# Editing an antibody Fv against copper resistance protein C

The binder covers a surface of Escherichia coli copper resistance protein C made of several strands, a short helix and neighboring loops, where lysines and arginines lie among nonpolar side chains. All structures and binding effects described here are computed, not measured.

Target sequence: HPELKSSVPQADSAVAAPEKIQLNFSENLTVKFSGAKLTMTGMKGMSSHSPMPVAAKVAPGADPKSMVIIPREPLPAGTYRVDWRAVSSDTHPITGNYTFTVK

Starting Fv: VH: QVQLVQSGAEVKKPGASVKVSCKASGYTFTVYYINWVRQATGQGLEWMGWMDPGDGETGYAQKFQGRVTMTRNTSISTAYMELSSLRSEDTAVYYCARLPGEKSPNIFDDDLVWGQGTTVTVSS VL: QSVLTQPPSVSAAPGQKVTISCSGSSSNSGGILAYWYQQLPGTAPKLLIYSNDERASGIPDRFSGSKSGTSATLGITGLQTGDEADYYCGTWDLSVDDSYVFGGGTKLTVL

Predicted starting complex, target first:
Amino acid sequence: HPELKSSVPQADSAVAAPEKIQLNFSENLTVKFSGAKLTMTGMKGMSSHSPMPVAAKVAPGADPKSMVIIPREPLPAGTYRVDWRAVSSDTHPITGNYTFTVK
Amino acid sequence: QVQLVQSGAEVKKPGASVKVSCKASGYTFTVYYINWVRQATGQGLEWMGWMDPGDGETGYAQKFQGRVTMTRNTSISTAYMELSSLRSEDTAVYYCARLPGEKSPNIFDDDLVWGQGTTVTVSS
Amino acid sequence: QSVLTQPPSVSAAPGQKVTISCSGSSSNSGGILAYWYQQLPGTAPKLLIYSNDERASGIPDRFSGSKSGTSATLGITGLQTGDEADYYCGTWDLSVDDSYVFGGGTKLTVL
């Protein structure tokens, strides 16, 4: 089963707005059935806000064990949740999530 | 409430074109792909293609390549499918839908929705 | 062109169980993830099962999905007359890039 090994930005980190979000897995991915969703869960100065889906594309990374999320617009300061789904040759999807903050 | 509302029935002659609209509401239009699917009377579902409302990128089924154009107007949250050089075989109900698929953020979203359908009749 | 094969029809009495199969041809390999749609008479289809075995929101647990190799199965227990519909499987066609394919559909009759 694929496992999320690392991400850039790292889970629970606070970083400058990234141009892309990279997810690195333990196994090669079947990219057509793998994916991720990016959600802004909080904005600076607004602690109780409805989650907002973020327009982005998901693409294979340079490494066959990786995929990337490329936001269409620069990410404003706030908190973000990544929900990911990884499918490898065993065909059973594995899901997970993590958060990070844009300063 | 997530909703896709399509334009009304069309009657066309062979050789003409038809353009069906699909207005989205209840969600952020530019985040989710719109697919087009048709169904002739008494037949199964036939996938026609997808369109990304964020940048207008499309992917068409090979059968329709060269005859179909899928577009959008983001200011009114509306997707369009235009099919040209119509034949009697194109008589069908045409649906817009949020479906799972490659290049679709909907792969996790179980709240996928279909428009009500638009009947297109091609007859001489 | 790839084909997903479904039985044309199935039937059973209220309260019974049915299964609907969806098998890929050698040109399709059946894809990795199967999706199931219900189409009630005169209506647009709706999603029942996504990603082989996950129920869509609001779908009761008497609907289930599974996949083994190139074959997917929709199971319906406790049949009700309101389940009478056409059922379609769908997946990406691995033999043709950027193509989605539906099975031919299965008409469920509840007698």

Numbering is sequential along each chain, not by an antibody scheme. Binder residues are marked VH or VL, and unmarked residues belong to the target. Each step edits the working design, the best so far, and is compared with it.

## 1. What do VH D55Y and VH F108W do together?

VH Asp55 in CDR-H2 forms salt bridges with Lys57 and Arg72, while VH Phe108 in CDR-H3 lies across Gly35 to Lys37 and Asp83 to Arg85. The pair ranks lower and is dropped. The tyrosine still touches both basic residues, and the tryptophan covers only Lys37, Asp83 and Arg85. Lost charge, poorer fit or both may be responsible.

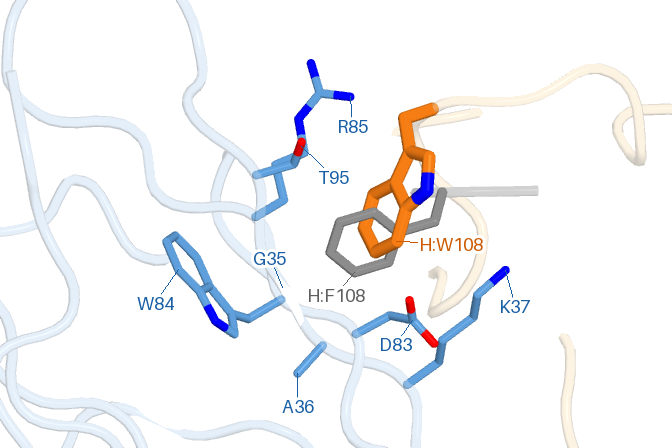
VH F108W near Lys37, Asp83 and Arg85, with the old side chain gray, the new one orange and target residues blue. These views use one predicted model apiece and draw its polar contacts as dashes; a bond that most other predictions lack is treated as absent in the text.

## 2. How does VH V31Y fare?

VH Val31 in CDR-H1 rests on Pro53 and Ala55. The edit is predicted to be harmless, but is not kept. Tyrosine adds contact with Val54 and a hydrogen bond to the Pro53 backbone, perhaps offset by the lost salt bridge between VH Asp55 and Arg72.

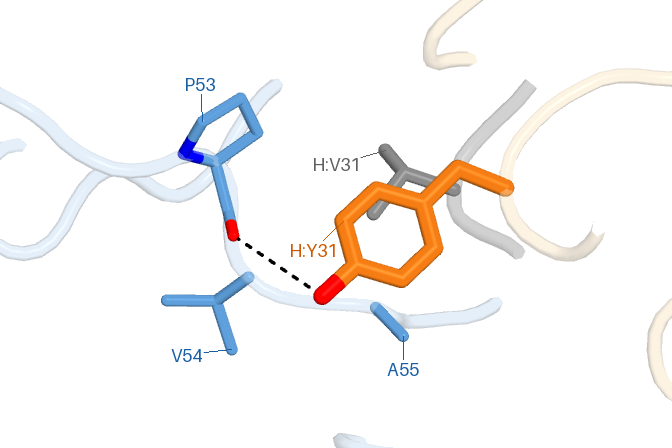
VH V31Y beside Pro53, Val54 and Ala55.

## 3. What comes of VL I32V?

VL Ile32 in CDR-L1 touches Thr30 and Phe33. The ranking hardly moves, so isoleucine stays. Valine reaches only Phe33, suggesting that the Thr30 contact contributes little.

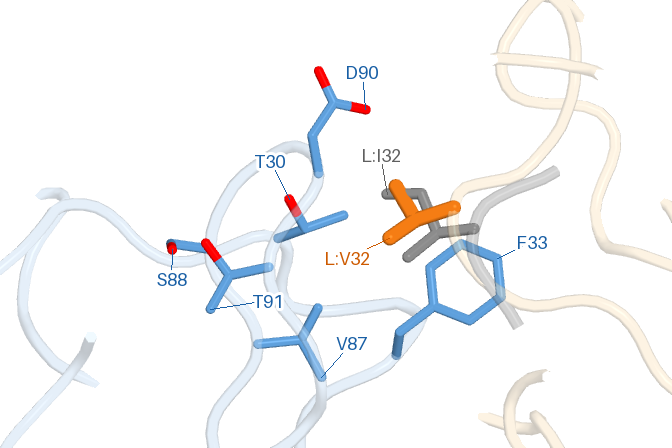
VL I32V near Thr30 and Phe33.

## 4. What happens with VH D55E and VL L33W?

VH Asp55 pairs with Lys57 and Arg72, and VL Leu33 in CDR-L1 sits against Phe33 and Pro93. The calculation strongly disfavors the combination. The binder can no longer be placed reliably, so its new contacts are unknown and neither edit can be singled out.

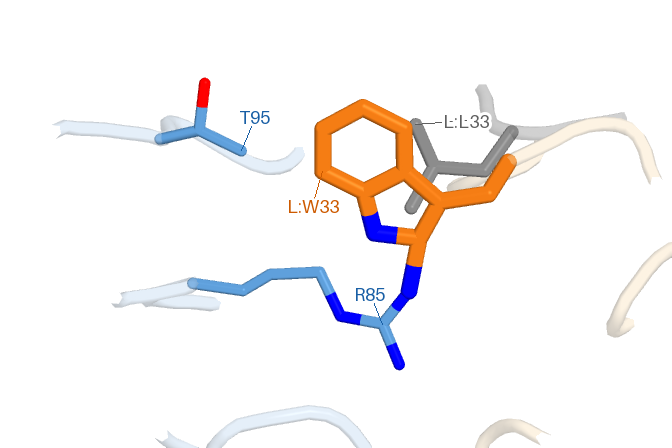
VL L33W near Arg85 and Thr95, with the old binder overlaid on the new pose.

## 5. How about VH Y32D with VL D97G?

VH Tyr32 in CDR-H1 grazes Pro53, and VL Asp97 in CDR-L3 forms a salt bridge with Lys32. Together the edits are expected to hurt badly, and both are discarded. No dependable pose emerges. Removing either the ring or the partner of Lys32 could contribute.

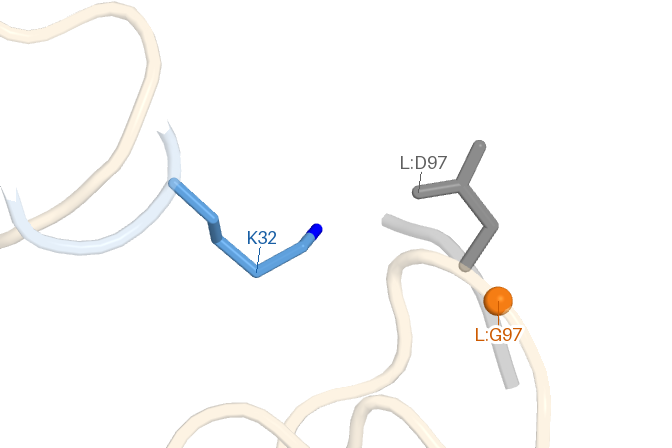
VL D97G beside Lys32.

## 6. What does VL W92Y change?

VL Trp92 in CDR-L3 leans on Lys32. Tyrosine ranks lower and is not adopted. The modelled pose is too uncertain for contacts to explain why.

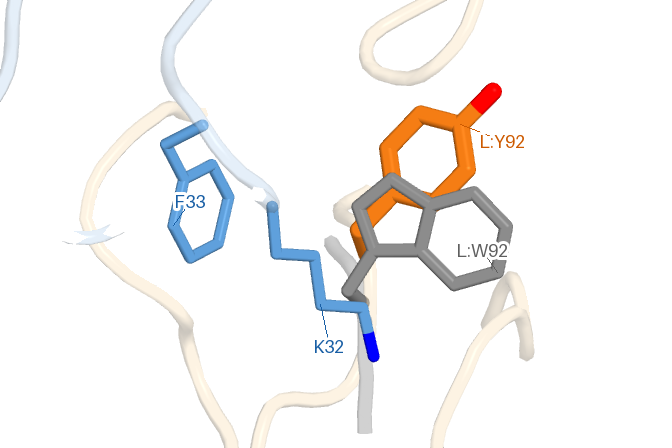
VL W92Y with Lys32 and Phe33.

## 7. Where does VH Y32M rank?

VH Tyr32 makes only glancing contact with Pro53. Methionine probably ranks lower, so tyrosine remains. The new side chain finds no consistent partner, and neighboring VH Val31 loses Pro53, hinting that the ring helps position the loop.

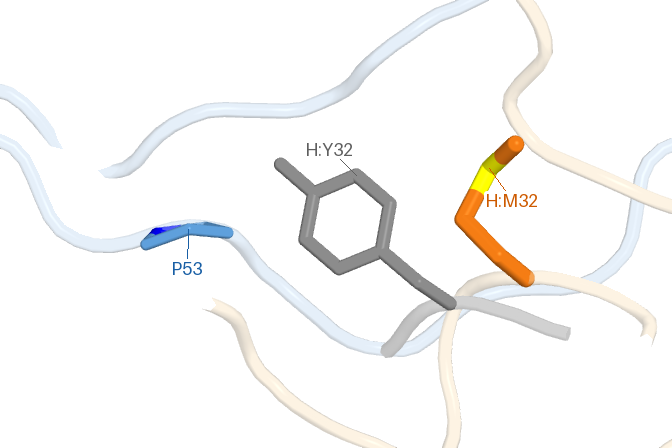
VH Y32M near Pro53.

## 8. What follows from VL I32M and VL L33V?

VL Ile32 and VL Leu33 share Phe33 and also touch Thr30 and Pro93, respectively. The pair is predicted to stabilize the complex and joins the working design. Methionine only brushes Phe33 and Thr91, while valine keeps Phe33 and Pro93. Elsewhere, VH Asp111 gains a salt bridge with Lys37 and VH Ile107 reaches Ala36, though VH Phe108 loses some packing. The interface may settle differently, but neither edit can be credited alone.

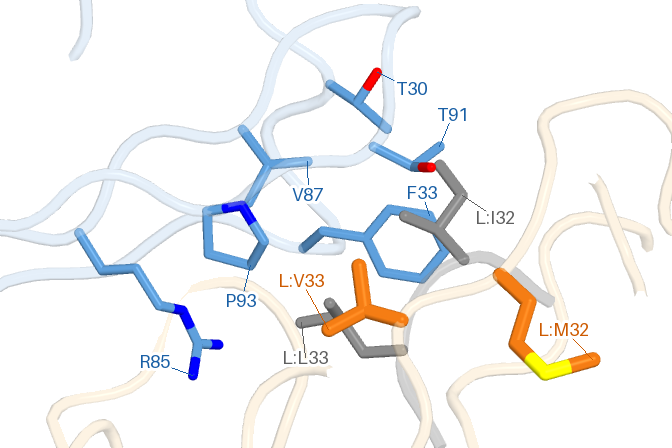
VL I32M and VL L33V near Thr30, Phe33, Thr91 and Pro93.

## 9. What is the effect of VH G101F?

VH Gly101 in CDR-H3 has no lasting contact with the target. The calculation is indifferent to the edit, and glycine stays. Phenylalanine finds no steady partner either, which likely explains why the ring adds nothing.

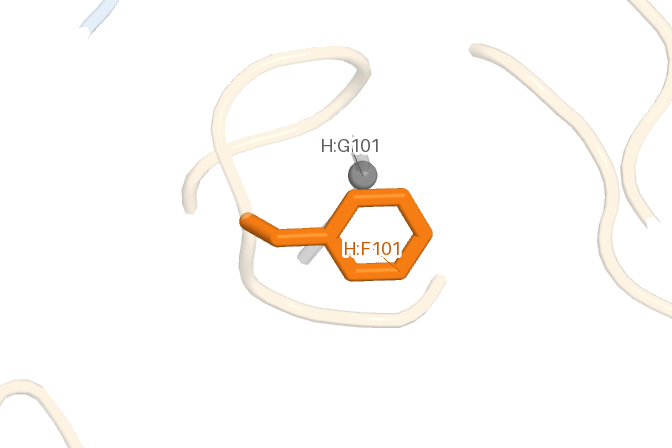
VH G101F, with no target residue close enough to draw.

## 10. How does VH K103A compare?

VH Lys103 in CDR-H3 lies against Val31 and Val58. Alanine ranks about level and is not carried forward. It keeps Val58, and its backbone hydrogen-bonds to those of Val31 and Ser34, so the long side chain appears dispensable.

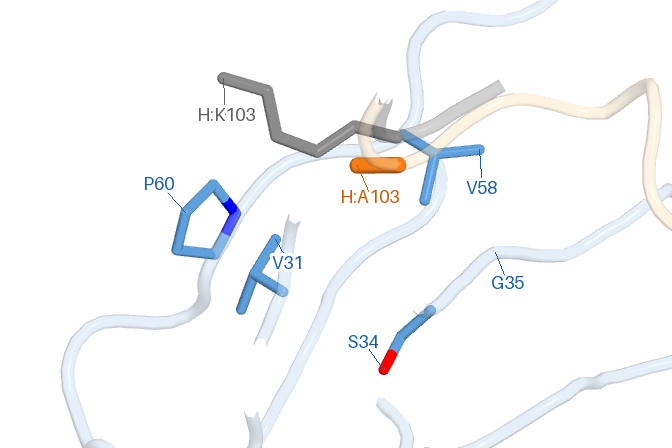
VH K103A with Val31, Ser34 and Val58.

## 11. What about VH I107V and VL L94I?

VH Ile107 in CDR-H3 covers Gly35, Ala36 and Arg85, and VL Leu94 in CDR-L3 meets Lys32 and Phe33. The pair is expected neither to help nor to hurt, leaving the working design unchanged. Valine loses Ala36 but retains a backbone hydrogen bond to Arg85, while the new isoleucine adds Thr30. These similar side chains seem to preserve most of the packing.

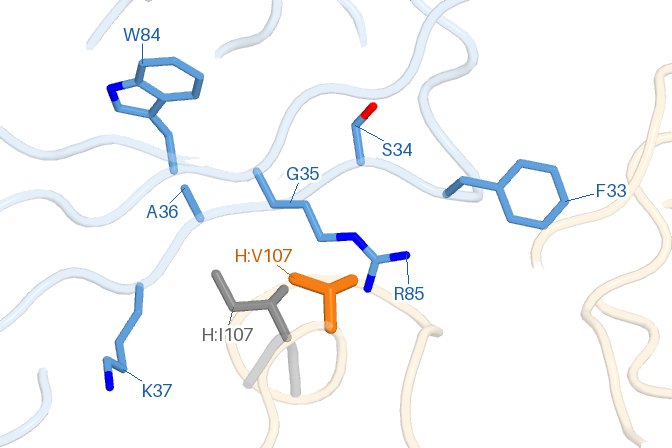
VH I107V beside Gly35, Ala36 and Arg85.

## 12. What does VH E102W do?

VH Glu102 in CDR-H3 lies along Lys32 and pairs with its charge. Tryptophan is favored by the calculation and is kept. It touches Val31, Lys32, Val58, Ala59 and Pro60. Covering this largely nonpolar patch with a broad ring probably outweighs the lost salt bridge.

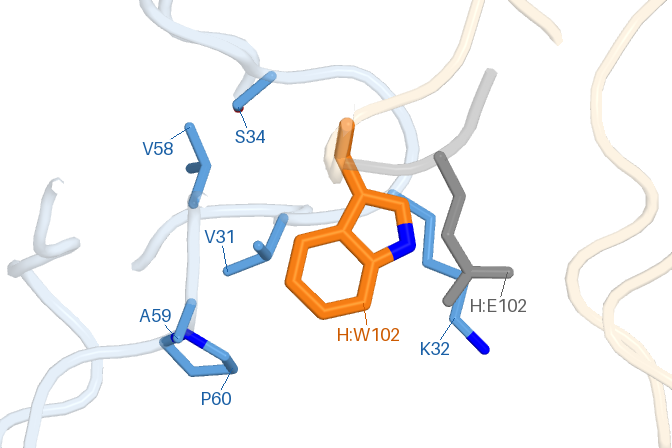
VH E102W among Val31, Lys32, Val58, Ala59 and Pro60.

## 13. How does VH W102Q turn out?

VH Trp102 spans the patch from Val31 and Lys32 across to Pro60. The edit is predicted to destabilize the complex, so tryptophan stays. Glutamine touches only Lys32. This suggests that the previous gain comes from the ring's packing more than from removing a negative charge.

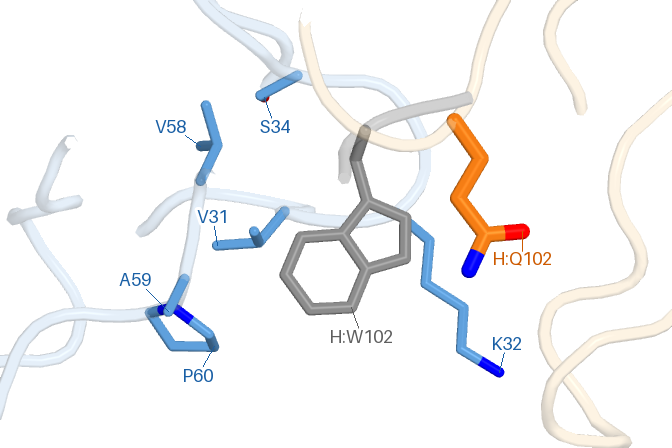
VH W102Q among Val31, Lys32, Val58, Ala59 and Pro60.

## 14. What happens with VL W92I?

In the working design, VL Trp92 now rests on Phe33. Isoleucine ranks higher and is carried forward. It also touches Phe33, while VH Asp55 loses its salt bridge with Arg72, so contacts do not explain the gain. Tyrosine's lower rank in an earlier background cautions against crediting smaller size alone.

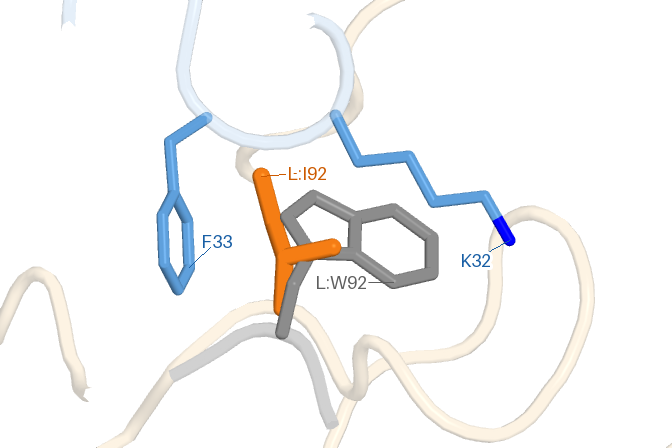
VL W92I with Lys32 and Phe33.

## 15. What does VL V33W bring?

VL Val33 sits against Phe33 and Pro93. Tryptophan is predicted to be very harmful and is rejected. As in step 4, the binder has no trustworthy placement, this time with tryptophan as the only edit. A site that accepts leucine and valine may lack room for so large a ring.

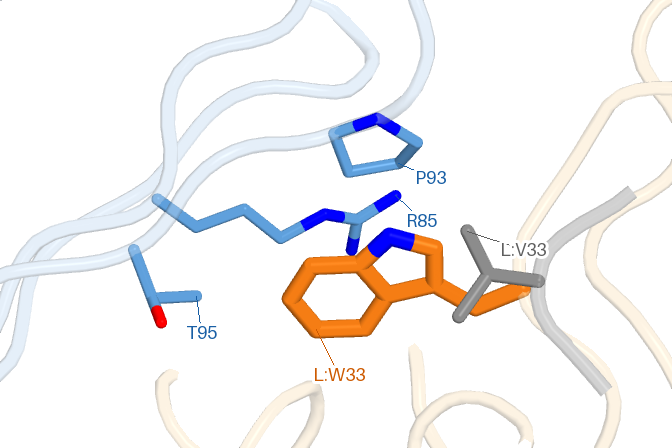
VL V33W near Arg85, Pro93 and Thr95, with the old binder overlaid on the new pose.

## 16. Where does VH P105W land?

VH Pro105 in CDR-H3 contacts Lys37. The variant ranks far lower, and proline remains. Tryptophan keeps Lys37 and reaches Pro53, but VH Asn106 loses its backbone hydrogen bond to Arg85 and VH Ile107 leaves Gly35. Proline's rigidity may hold this loop in shape.

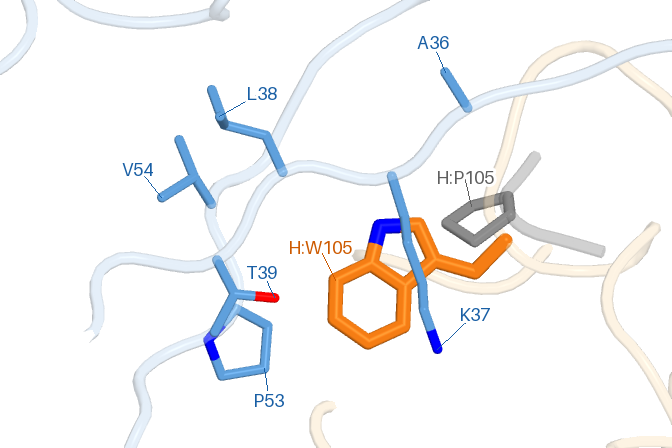
VH P105W near Lys37 and Pro53.

## 17. How does VH D55Y fare alone?

VH Asp55 now forms a salt bridge with Lys57 only. The edit is strongly disfavored by the calculation and is set aside. Tyrosine lies against Lys57 and Arg72 and hydrogen-bonds to the Arg72 backbone, while VH Asp52 loses its salt bridge with Arg72. Added packing apparently cannot replace charge pairing here.

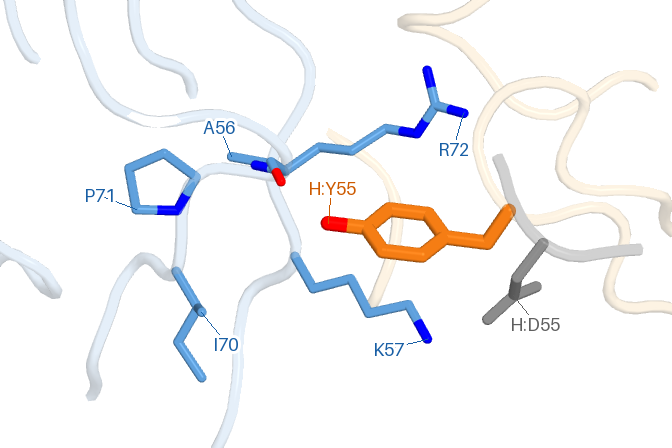
VH D55Y beside Lys57 and Arg72.

## 18. What does VH F108W do by itself?

VH Phe108 now touches just Asp83. Tryptophan is expected to hurt, so phenylalanine stays. The larger ring adds Thr95, but VH Ile107 loses Asp83 and Trp84, possibly because its new neighbor displaces it.

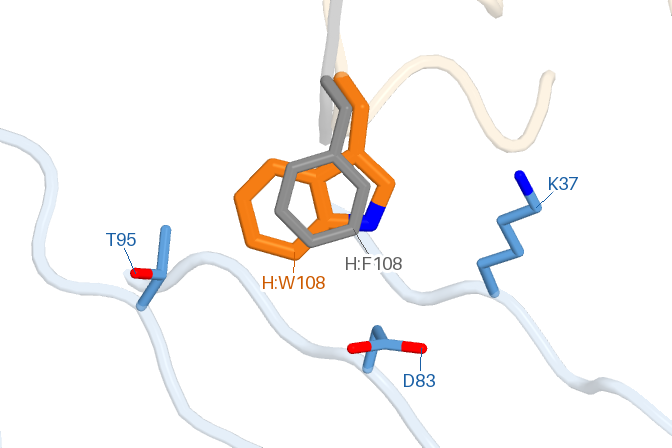
VH F108W with Lys37, Asp83 and Thr95.

## 19. What comes of VH N106K?

VH Asn106 in CDR-H3 hydrogen-bonds to Arg85 through its backbone. Lysine is predicted to destabilize the complex greatly and is not kept. That bond disappears, the lysine only skims Lys37, and VH Trp102 shifts from Val31, Lys32 and Ala59 toward Ser34, Gly35 and Ala36. A positive charge near Lys37 may force the loop to rearrange.

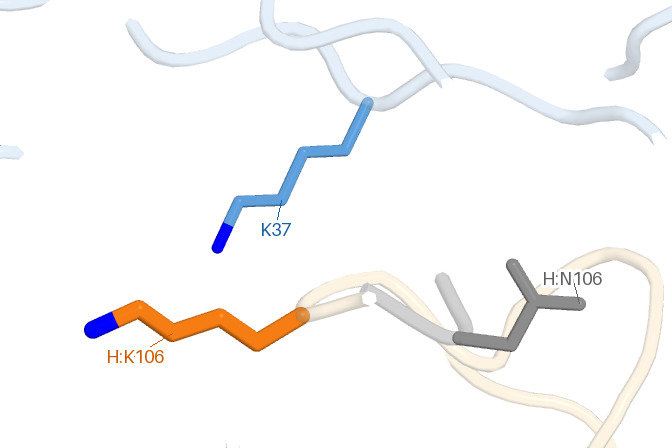
VH N106K near Lys37, with the old binder overlaid on the new pose.

## Which design comes out best?

The best design carries VH E102W, VL I32M, VL L33V and VL W92I. It ranks far higher than the start, and its interface is predicted with confidence.

Final Fv: VH: QVQLVQSGAEVKKPGASVKVSCKASGYTFTVYYINWVRQATGQGLEWMGWMDPGDGETGYAQKFQGRVTMTRNTSISTAYMELSSLRSEDTAVYYCARLPGWKSPNIFDDDLVWGQGTTVTVSS VL: QSVLTQPPSVSAAPGQKVTISCSGSSSNSGGMVAYWYQQLPGTAPKLLIYSNDERASGIPDRFSGSKSGTSATLGITGLQTGDEADYYCGTIDLSVDDSYVFGGGTKLTVL

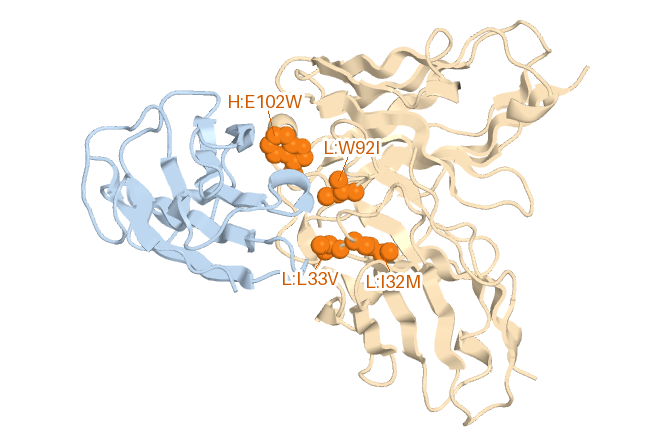
The final complex, with the target pale blue, the binder pale orange and side chains that differ from the start as orange spheres.

## What does this target want from a binder?

The predictions favor acidic side chains facing the target's basic ones: VH Asp52, VH Asp55 and VH Glu57 at the Lys57 and Arg72 patch, VH Asp111 at Lys37, and VL Asp97 at Lys32. Of these, only VH Asp55 is tested alone. At VH 102, however, they prefer a broad aromatic ring that reaches Val31 and Val58 to Pro60.

Around Phe33 they favor aliphatic side chains at VL 33, VL 92 and VL 94. Along the strands, they favor keeping VH Pro105, VH Asn106 and VH Phe108, with a branched nonpolar residue at VH 107.

Edits to avoid are tryptophan at VL 33, VH 105 or VH 108, tyrosine at VH 55 or VL 92, and lysine at VH 106. Extra bulk is predicted to help where it covers nonpolar surface while leaving neighboring contacts largely intact.